# Tuning a minibinder against a phage protein

The target was a phage protein, possibly a single domain of it.

Target sequence: MKENKVITLIIGENEINFEPNIIAYNSMINDMTMDNKIVPIVTYLRRIVWPASKAALDELLQIPGAAMQMVERVNAEYAPKLDIEIKN

The 77-residue starting minibinder: SRREYFELLRRLVKEKGYKNLSELSERETNQLFQEFLDYVGKKLGYSKKQLGDAYDEILDAFDEFMEEVKEEERRRR

The predicted pose of the binder on its target:
């Protein structure tokens, strides 16, 4: 089967391992609304974090803005910008 | 249901030939979970959206199954 990319974040003294997948990613995107963005992001991070990193993740999530900053870094690797062109 | 997910996961583990689930690395464990997601989708006819909606139920069943199997493997030693 296809291999998932492991993304490791270093945040201060914490090393957090994430292993995203398309089912979790799409669920996060589908659950986002104008009024509720943080909960889907937190849910996503908790779904894709390695068990050994869960405690550190839970601590970091107590910091305002941490979830957004972490998911932006994870998505920079997991959902990178594509070079998209229109055929003429 | 939890029981249905357990039966599917037990079947998947047997089909893939895993012998000592307690010895799987974190990467191997997550890979098995991804295979389980696909397996649930195929066997129960779930769309990708339905898998997303049931994600936590499937994950909880997976975690509980793995914990029970690891305990059994420890007792056999």
């Amino acid at each position: 089967m296809k291999e998932n990319k492991v993304i490791t974040l270093i945040i201060g003294e914490n090393e957090i391992n994430f292993e995203p997948n398309i089912i979790a990613y799409n669920s996060m995107i589908n659950d986002m609304t104008m009024d509720n963005k943080i909960v889907p992001i937190v849910t996503y991070l908790r779904r894709i974090v390695w068990p050994a990193s869960k405690a550190a993740l839970d601590e970091l999530l107590q910091i305002p803005g941490a979830a957004m900053q972490m998911v932006e870094r994870v998505n920079a690797e997991y959902a990178p910008k594509l070079d998209i062109e229109i055929k003429n | 249901s939890r029981r249905e997910y357990f039966e599917l996961l037990r079947r998947l583990v047997k089909e893939k030939g895993y012998k000592n689930l307690s010895e799987l690395s974190e990467r191997e464990t997550n890979q098995l979970f991804q295979e389980f997601l696909d397996y649930v989708g195929k066997k129960l006819g779930y769309s990708k959206k339905q898998l997303g909606d049931a994600y936590d139920e499937i994950l909880d069943a997976f975690d509980e199954f793995m914990e029970e199997v690891k305990e059994e493997e420890r007792r056999r030693r």

The site on the target combined exposed nonpolar side chains, notably I23 and W50, with polar and charged residues such as E3, N4, E19, N21 and R47. The binder's second helix ran past target W50, E3, E19 and N21, while its third helix covered target I23 and A24, with binder D56 forming a salt bridge to target R47.

All structures and binding outcomes here were predicted by computer rather than measured. Each round applied its mutations to the best design so far and was judged against that design.

## Round 1: Q34M and D38F

For the Q34M and D38F variant, predicted affinity improved. Both positions lay in helix 2. M34 rested against target N21 as the glutamine had, while F38 reached target I23, where the aspartate had made no lasting contact.

Covering an exposed isoleucine with an aromatic ring plausibly supplied the gain, although neither mutation was tested alone. Both were carried forward.

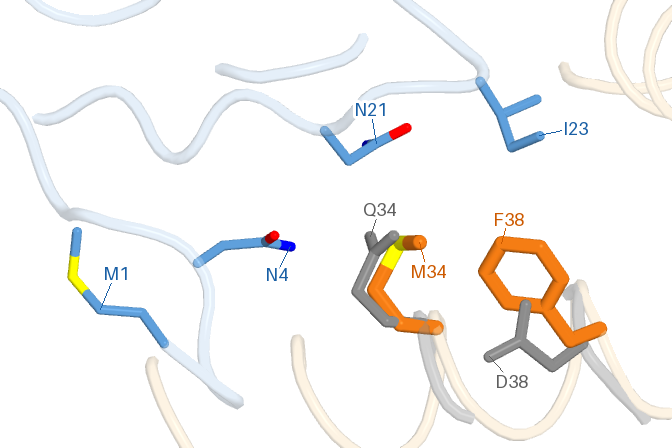
Q34M and D38F near target M1, N4, N21 and I23, with old side chains in gray, new ones in orange and target residues in blue. The close-ups each come from a single predicted structure, whose polar contacts are dashed; the text counts only contacts that most of the models share.

## Round 2: F38L and Y55H

Together, F38L and Y55H were predicted to be highly detrimental to binding. Binder F38 had touched target I23, and Y55, in helix 3, had hydrogen-bonded to target N21 while lying against I23, A24 and R47.

The variant could not be placed reliably on the target. Shrinking two side chains around target I23 may have uncovered that patch, and the pair was discarded.

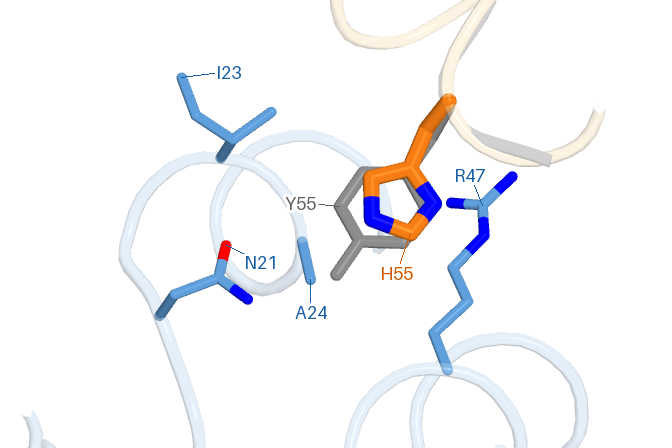
Y55H overlaid on the earlier design's pose, with target N21, I23, A24 and R47.

## Round 3: E26L

E26L made the design a much looser binder in the prediction and was dropped. The glutamate, in helix 2, had leaned on target W50, whereas the leucine variant had no dependable binding arrangement.

Leucine can pack well against tryptophan, so that contact did not explain the loss. The position may have needed a polar or acidic group.

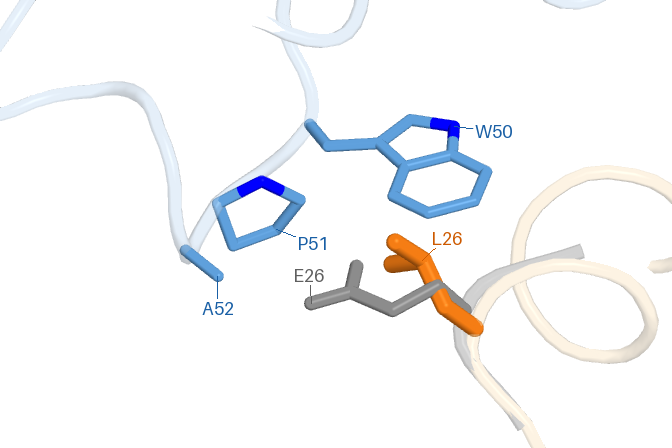
E26L overlaid on the earlier design's pose, beside target W50, P51 and A52.

## Round 4: E26D and L51F

Introducing E26D and L51F sharply decreased computed affinity. Binder E26 had contacted target W50, and L51, in helix 3, had contacted target I23. No trustworthy complex emerged for the variant, which was set aside.

Aspartate preserved the charge at position 26, so crowding by the larger ring at 51 was a reasonable but unproven suspect.

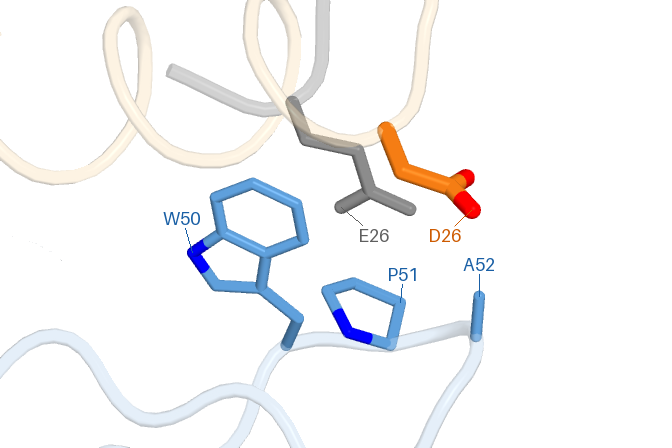
E26D beside target W50, P51 and A52.

## Round 5: Y55F

Given Y55F, binding was expected to be greatly diminished. The ring still lay against target I23, A24 and R47, but the hydrogen bond to target N21 disappeared with the hydroxyl.

This was an unusually clean comparison, since one group was removed and the packing partners stayed the same. It suggested that the hydrogen bond was a major anchor, and the tyrosine stayed.

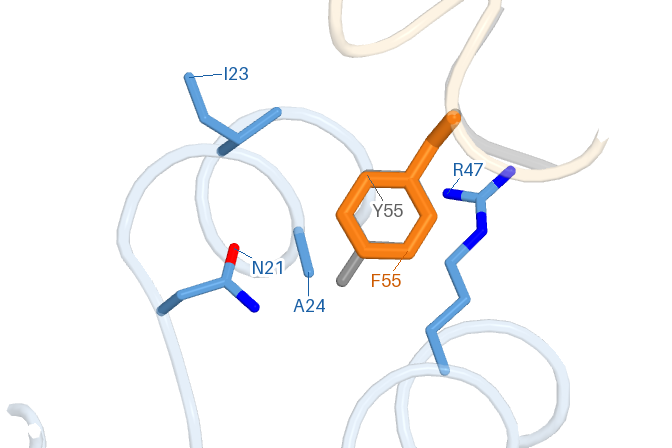
Y55F among target N21, I23, A24 and R47.

## Round 6: R27N and F38Y

For the R27N and F38Y variant, modelled affinity held roughly steady. In helix 2, R27 had formed a salt bridge with target E3, hydrogen-bonded to the backbone of N4 and touched V6. N27 exchanged these for a hydrogen bond to target E19, while Y38 kept target I23 and added M1.

The new contacts may have offset the lost ones, or the arginine may have contributed less than its many partners implied. Neither mutation was adopted.

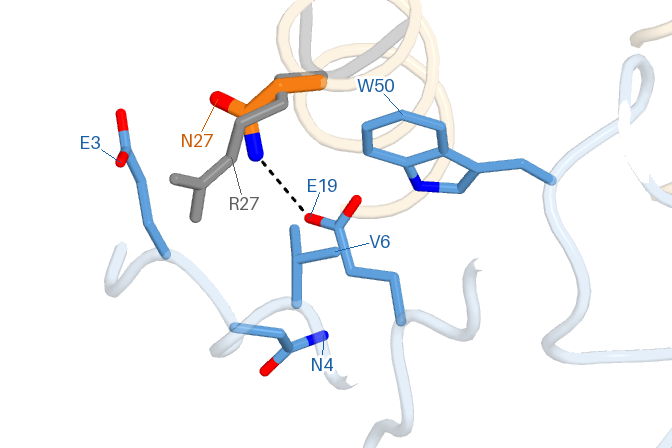
R27N with target E3, N4, V6, E19 and W50.

## Round 7: L37V and L51Y

L37V with L51Y was predicted to harm binding severely. The two leucines, one from helix 2 and one from helix 3, had both pressed against target I23, and without them the binder's placement became uncertain.

Valine is shorter and less suited to helices, while tyrosine is much bulkier, so either could have spoiled a close fit. Both leucines were retained.

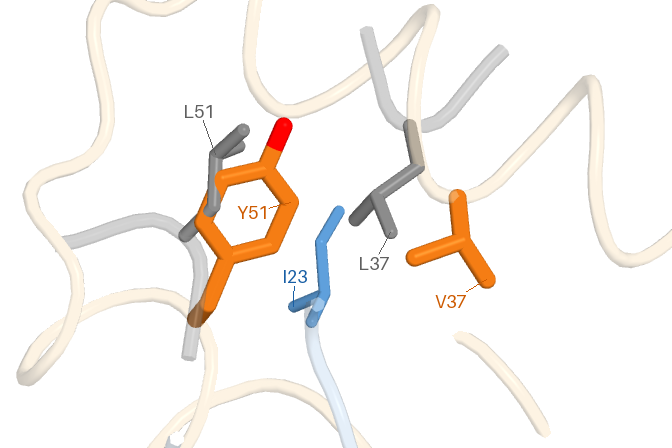
L37V and L51Y around target I23.

## Round 8: E26D and L51H

E26D and L51H made the design a looser binder in the model and were not kept. D26 still touched target W50 and H51 still touched target I23. Elsewhere, binder N30 gained contact with W50, but binder R27 lost its hydrogen bond to the target N4 backbone, and binder K48 lost contact with I23.

A polar ring was probably a poorer partner for isoleucine than leucine had been, although either mutation could have shifted the interface.

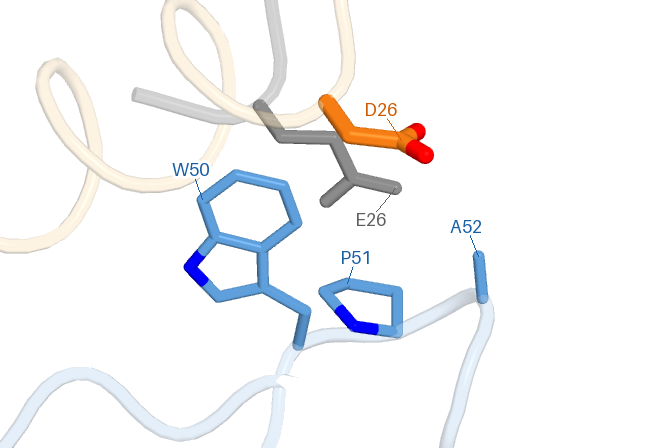
E26D with target W50, P51 and A52.

## Round 9: L37F and G52F

Introducing L37F and G52F greatly decreased predicted affinity. Binder L37 had sat against target I23, while G52, in helix 3, had only grazed target I23, S27 and R47. The variant gave no credible complex and was rejected.

A glycine with little contact can mark either a vacant pocket or a spot too tight for a side chain. This result hinted at the latter, though F37 added bulk too.

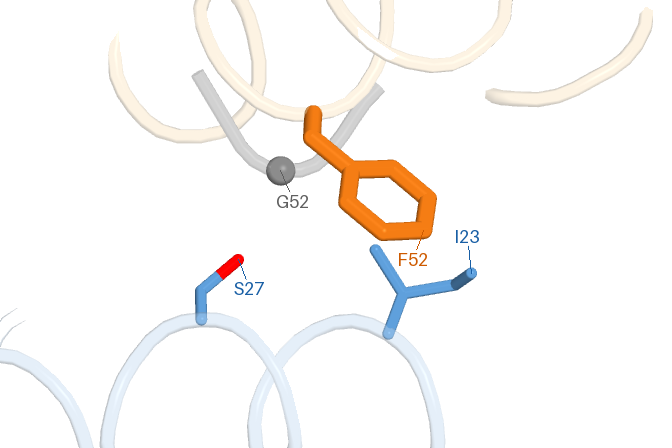
G52F next to target I23 and S27.

## Round 10: M34N and G41A

Given M34N and G41A, much weaker binding was expected, and the pair was dropped. N34 replaced the methionine's packing against target N21 with hydrogen bonds to target N4 and N21. Position 41, in helix 2, made no consistent target contact as either glycine or alanine.

Meanwhile, binder N30 lost both its hydrogen bond and its packing with target E19. That loss may have outweighed the new bonds, but it could not be assigned to one mutation.

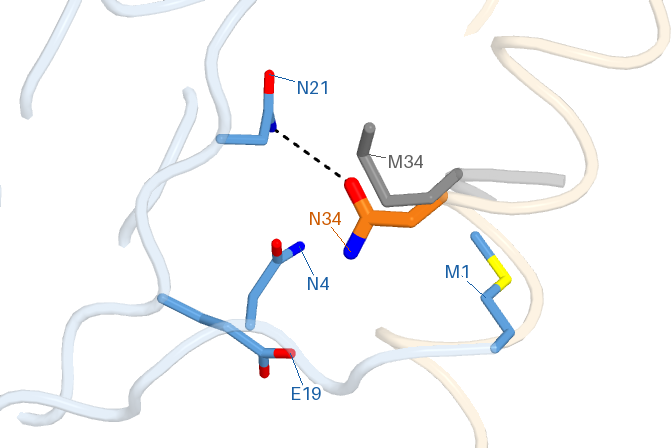
M34N near target M1, N4, E19 and N21.

## Round 11: F38Y and G52W

For the F38Y and G52W variant, computed affinity fell steeply. Binder F38 had covered target I23 and G52 had skimmed the nearby surface, but the new contacts could not be established.

F38Y had been tolerated alongside R27N in round 6, which pointed to the large tryptophan at 52 as the likelier problem. The best design so far was unchanged.

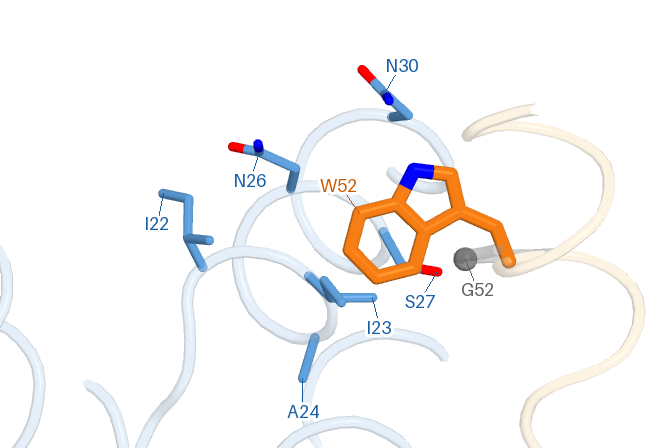
G52W with target I22, I23, A24, N26, S27 and N30.

## Round 12: Q31M and L51M

The combination of Q31M and L51M was predicted to be strongly detrimental. Q31, in helix 2, had only brushed target E3, while L51 had nestled against target I23. The variant settled into no convincing position and was discarded.

The old contacts did not readily explain so large a loss, though this was another unfavorable pair that replaced L51.

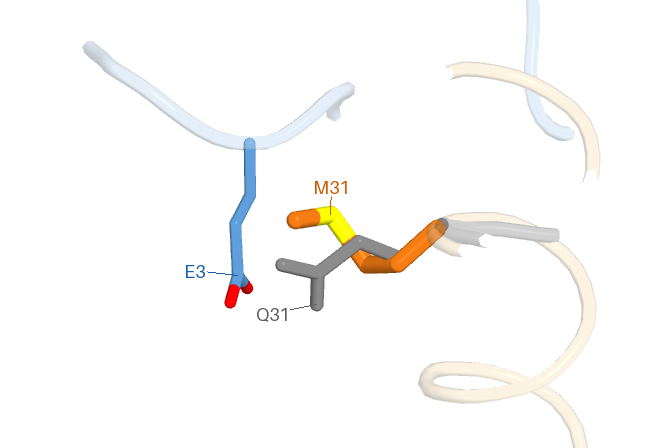
Q31M overlaid on the earlier design's pose, near target E3.

## Round 13: M34L and K48R

M34L and K48R left the modelled binding neither clearly tighter nor looser. L34 maintained contact with target N21 and added N4, and R48, in helix 3, lay against target I23 as the lysine had.

Lysine and arginine both have a hydrocarbon stem that can cover nonpolar surface, and leucine shares methionine's hydrophobic character. These similarities probably explained the result, and neither mutation was carried forward.

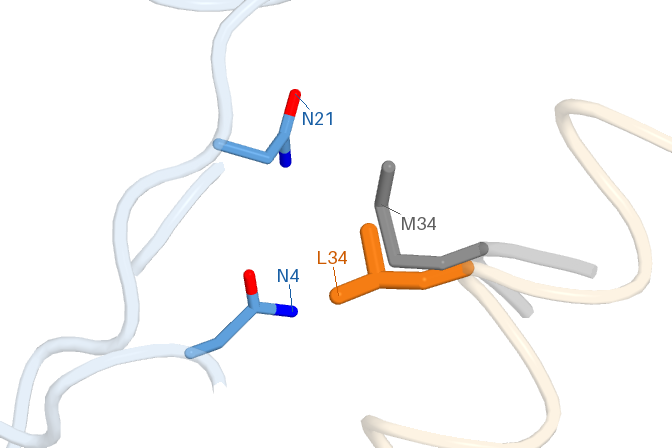
M34L beside target N4 and N21.

## Round 14: E26D and N30M

Introducing E26D and N30M increased predicted affinity. D26 kept the contact with target W50, added P51 and hydrogen-bonded to the backbone of A52. In helix 2, M30 gave up the asparagine's hydrogen bond to target E19 but still lay against it, and also reached target I48, W50 and P51. Farther away, binder D63 gained a salt bridge to target K54.

A flexible, nonpolar methionine seemed well matched to this hydrophobic cluster, and the short aspartate to the backbone beside it. Their separate contributions were unknown, and both joined the best design so far.

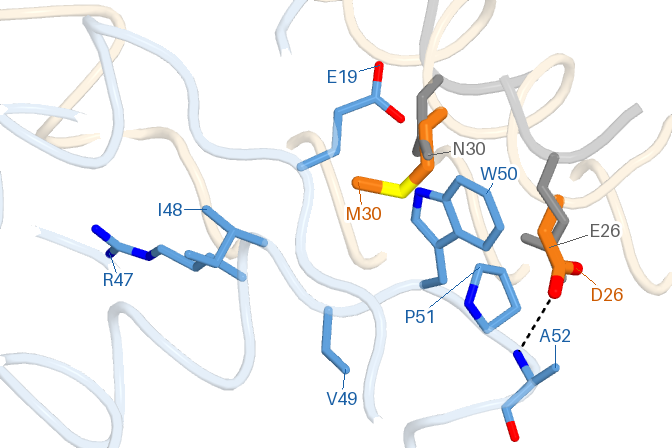
N30M and E26D with target E19, R47, I48, V49, W50, P51 and A52.

## Round 15: K48R and Y55R

Given K48R and Y55R, binding was expected to be far weaker. Both original residues had touched target I23, and Y55 had also engaged target N21, A24 and R47. The variant lacked a reliable bound structure and was rejected.

Since K48R had been tolerated in round 13, Y55R was the likelier cause. It removed the ring and hydroxyl and would have put a positive charge near target R47.

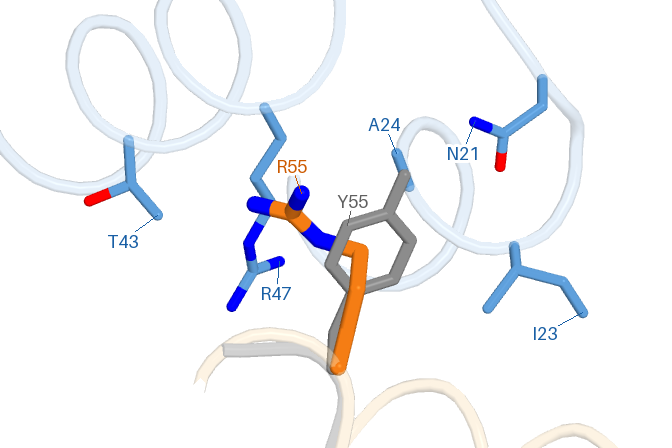
Y55R overlaid on the earlier design's pose, with target N21, I23, A24, T43 and R47.

## Round 16: G52V

For the G52V variant, predicted affinity declined drastically. The glycine had lain just within reach of target I23, S27 and R47, and with valine no well-defined complex was found.

This mutation isolated position 52 as rounds 9 and 11 had not. Most likely, even a modest branched side chain kept helix 3 from approaching the target. The glycine stayed.

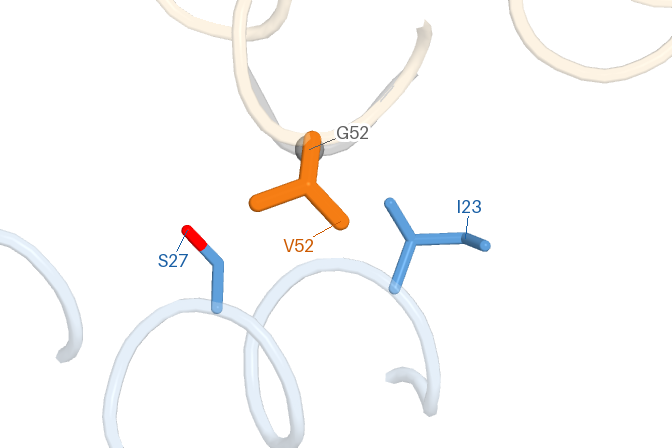
G52V overlaid on the earlier design's pose, beside target I23 and S27.

## Round 17: M34N

M34N was predicted to benefit binding and was kept. The asparagine traded the methionine's packing against target N21 for a hydrogen bond to target N4, plausibly a good match for this polar part of the site.

The same mutation had fared very poorly in round 10, when it came with G41A and the binder lacked D26 and M30. Either difference could have mattered, so a loss in a pair was not enough to rule a mutation out.

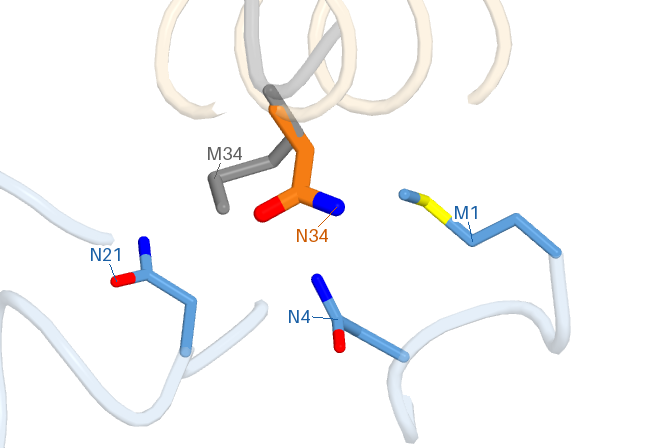
M34N near target M1, N4 and N21.

## The best design overall

The design from round 17 was the best overall, with far better predicted binding than the starting design. It differed from the start by E26D, N30M, Q34N and D38F.

Final sequence: SRREYFELLRRLVKEKGYKNLSELSDRETMQLFNEFLFYVGKKLGYSKKQLGDAYDEILDAFDEFMEEVKEEERRRR

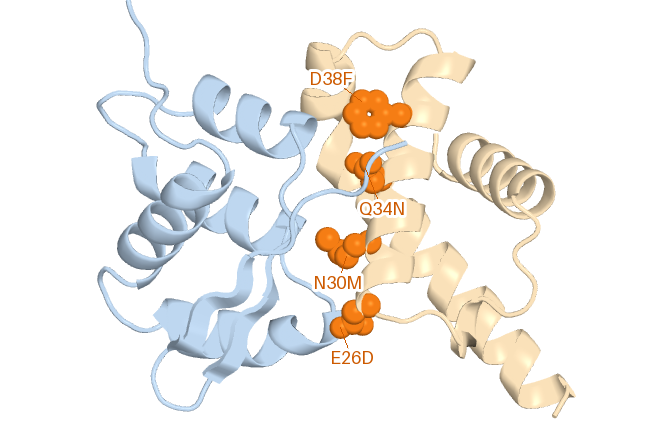
The final complex, with the target in pale blue, the binder in pale orange and the side chains that differ from the start as orange spheres.

## What this target wants from a binder

The predictions favored a snug nonpolar surround for target I23, built from binder L37, F38, L51, Y55 and the stem of K48. Single mutations gave the firmest evidence for tyrosine at 55, whose hydroxyl reached target N21, and glycine at 52. Leucine looked preferable at 51, although it was only replaced in paired mutations.

Around target W50, they favored an acidic residue at binder position 26, with aspartate there and methionine at 30 as the best combination tried. In that setting, asparagine suited position 34, facing target N4. Binder R27 and D56 supplied salt bridges to target E3 and R47, though R27 was replaceable in one pairing and D56 was never varied.

The predictions argued against adding bulk at binder position 52, removing the hydroxyl at 55, placing leucine at 26, or reshaping the leucines around target I23.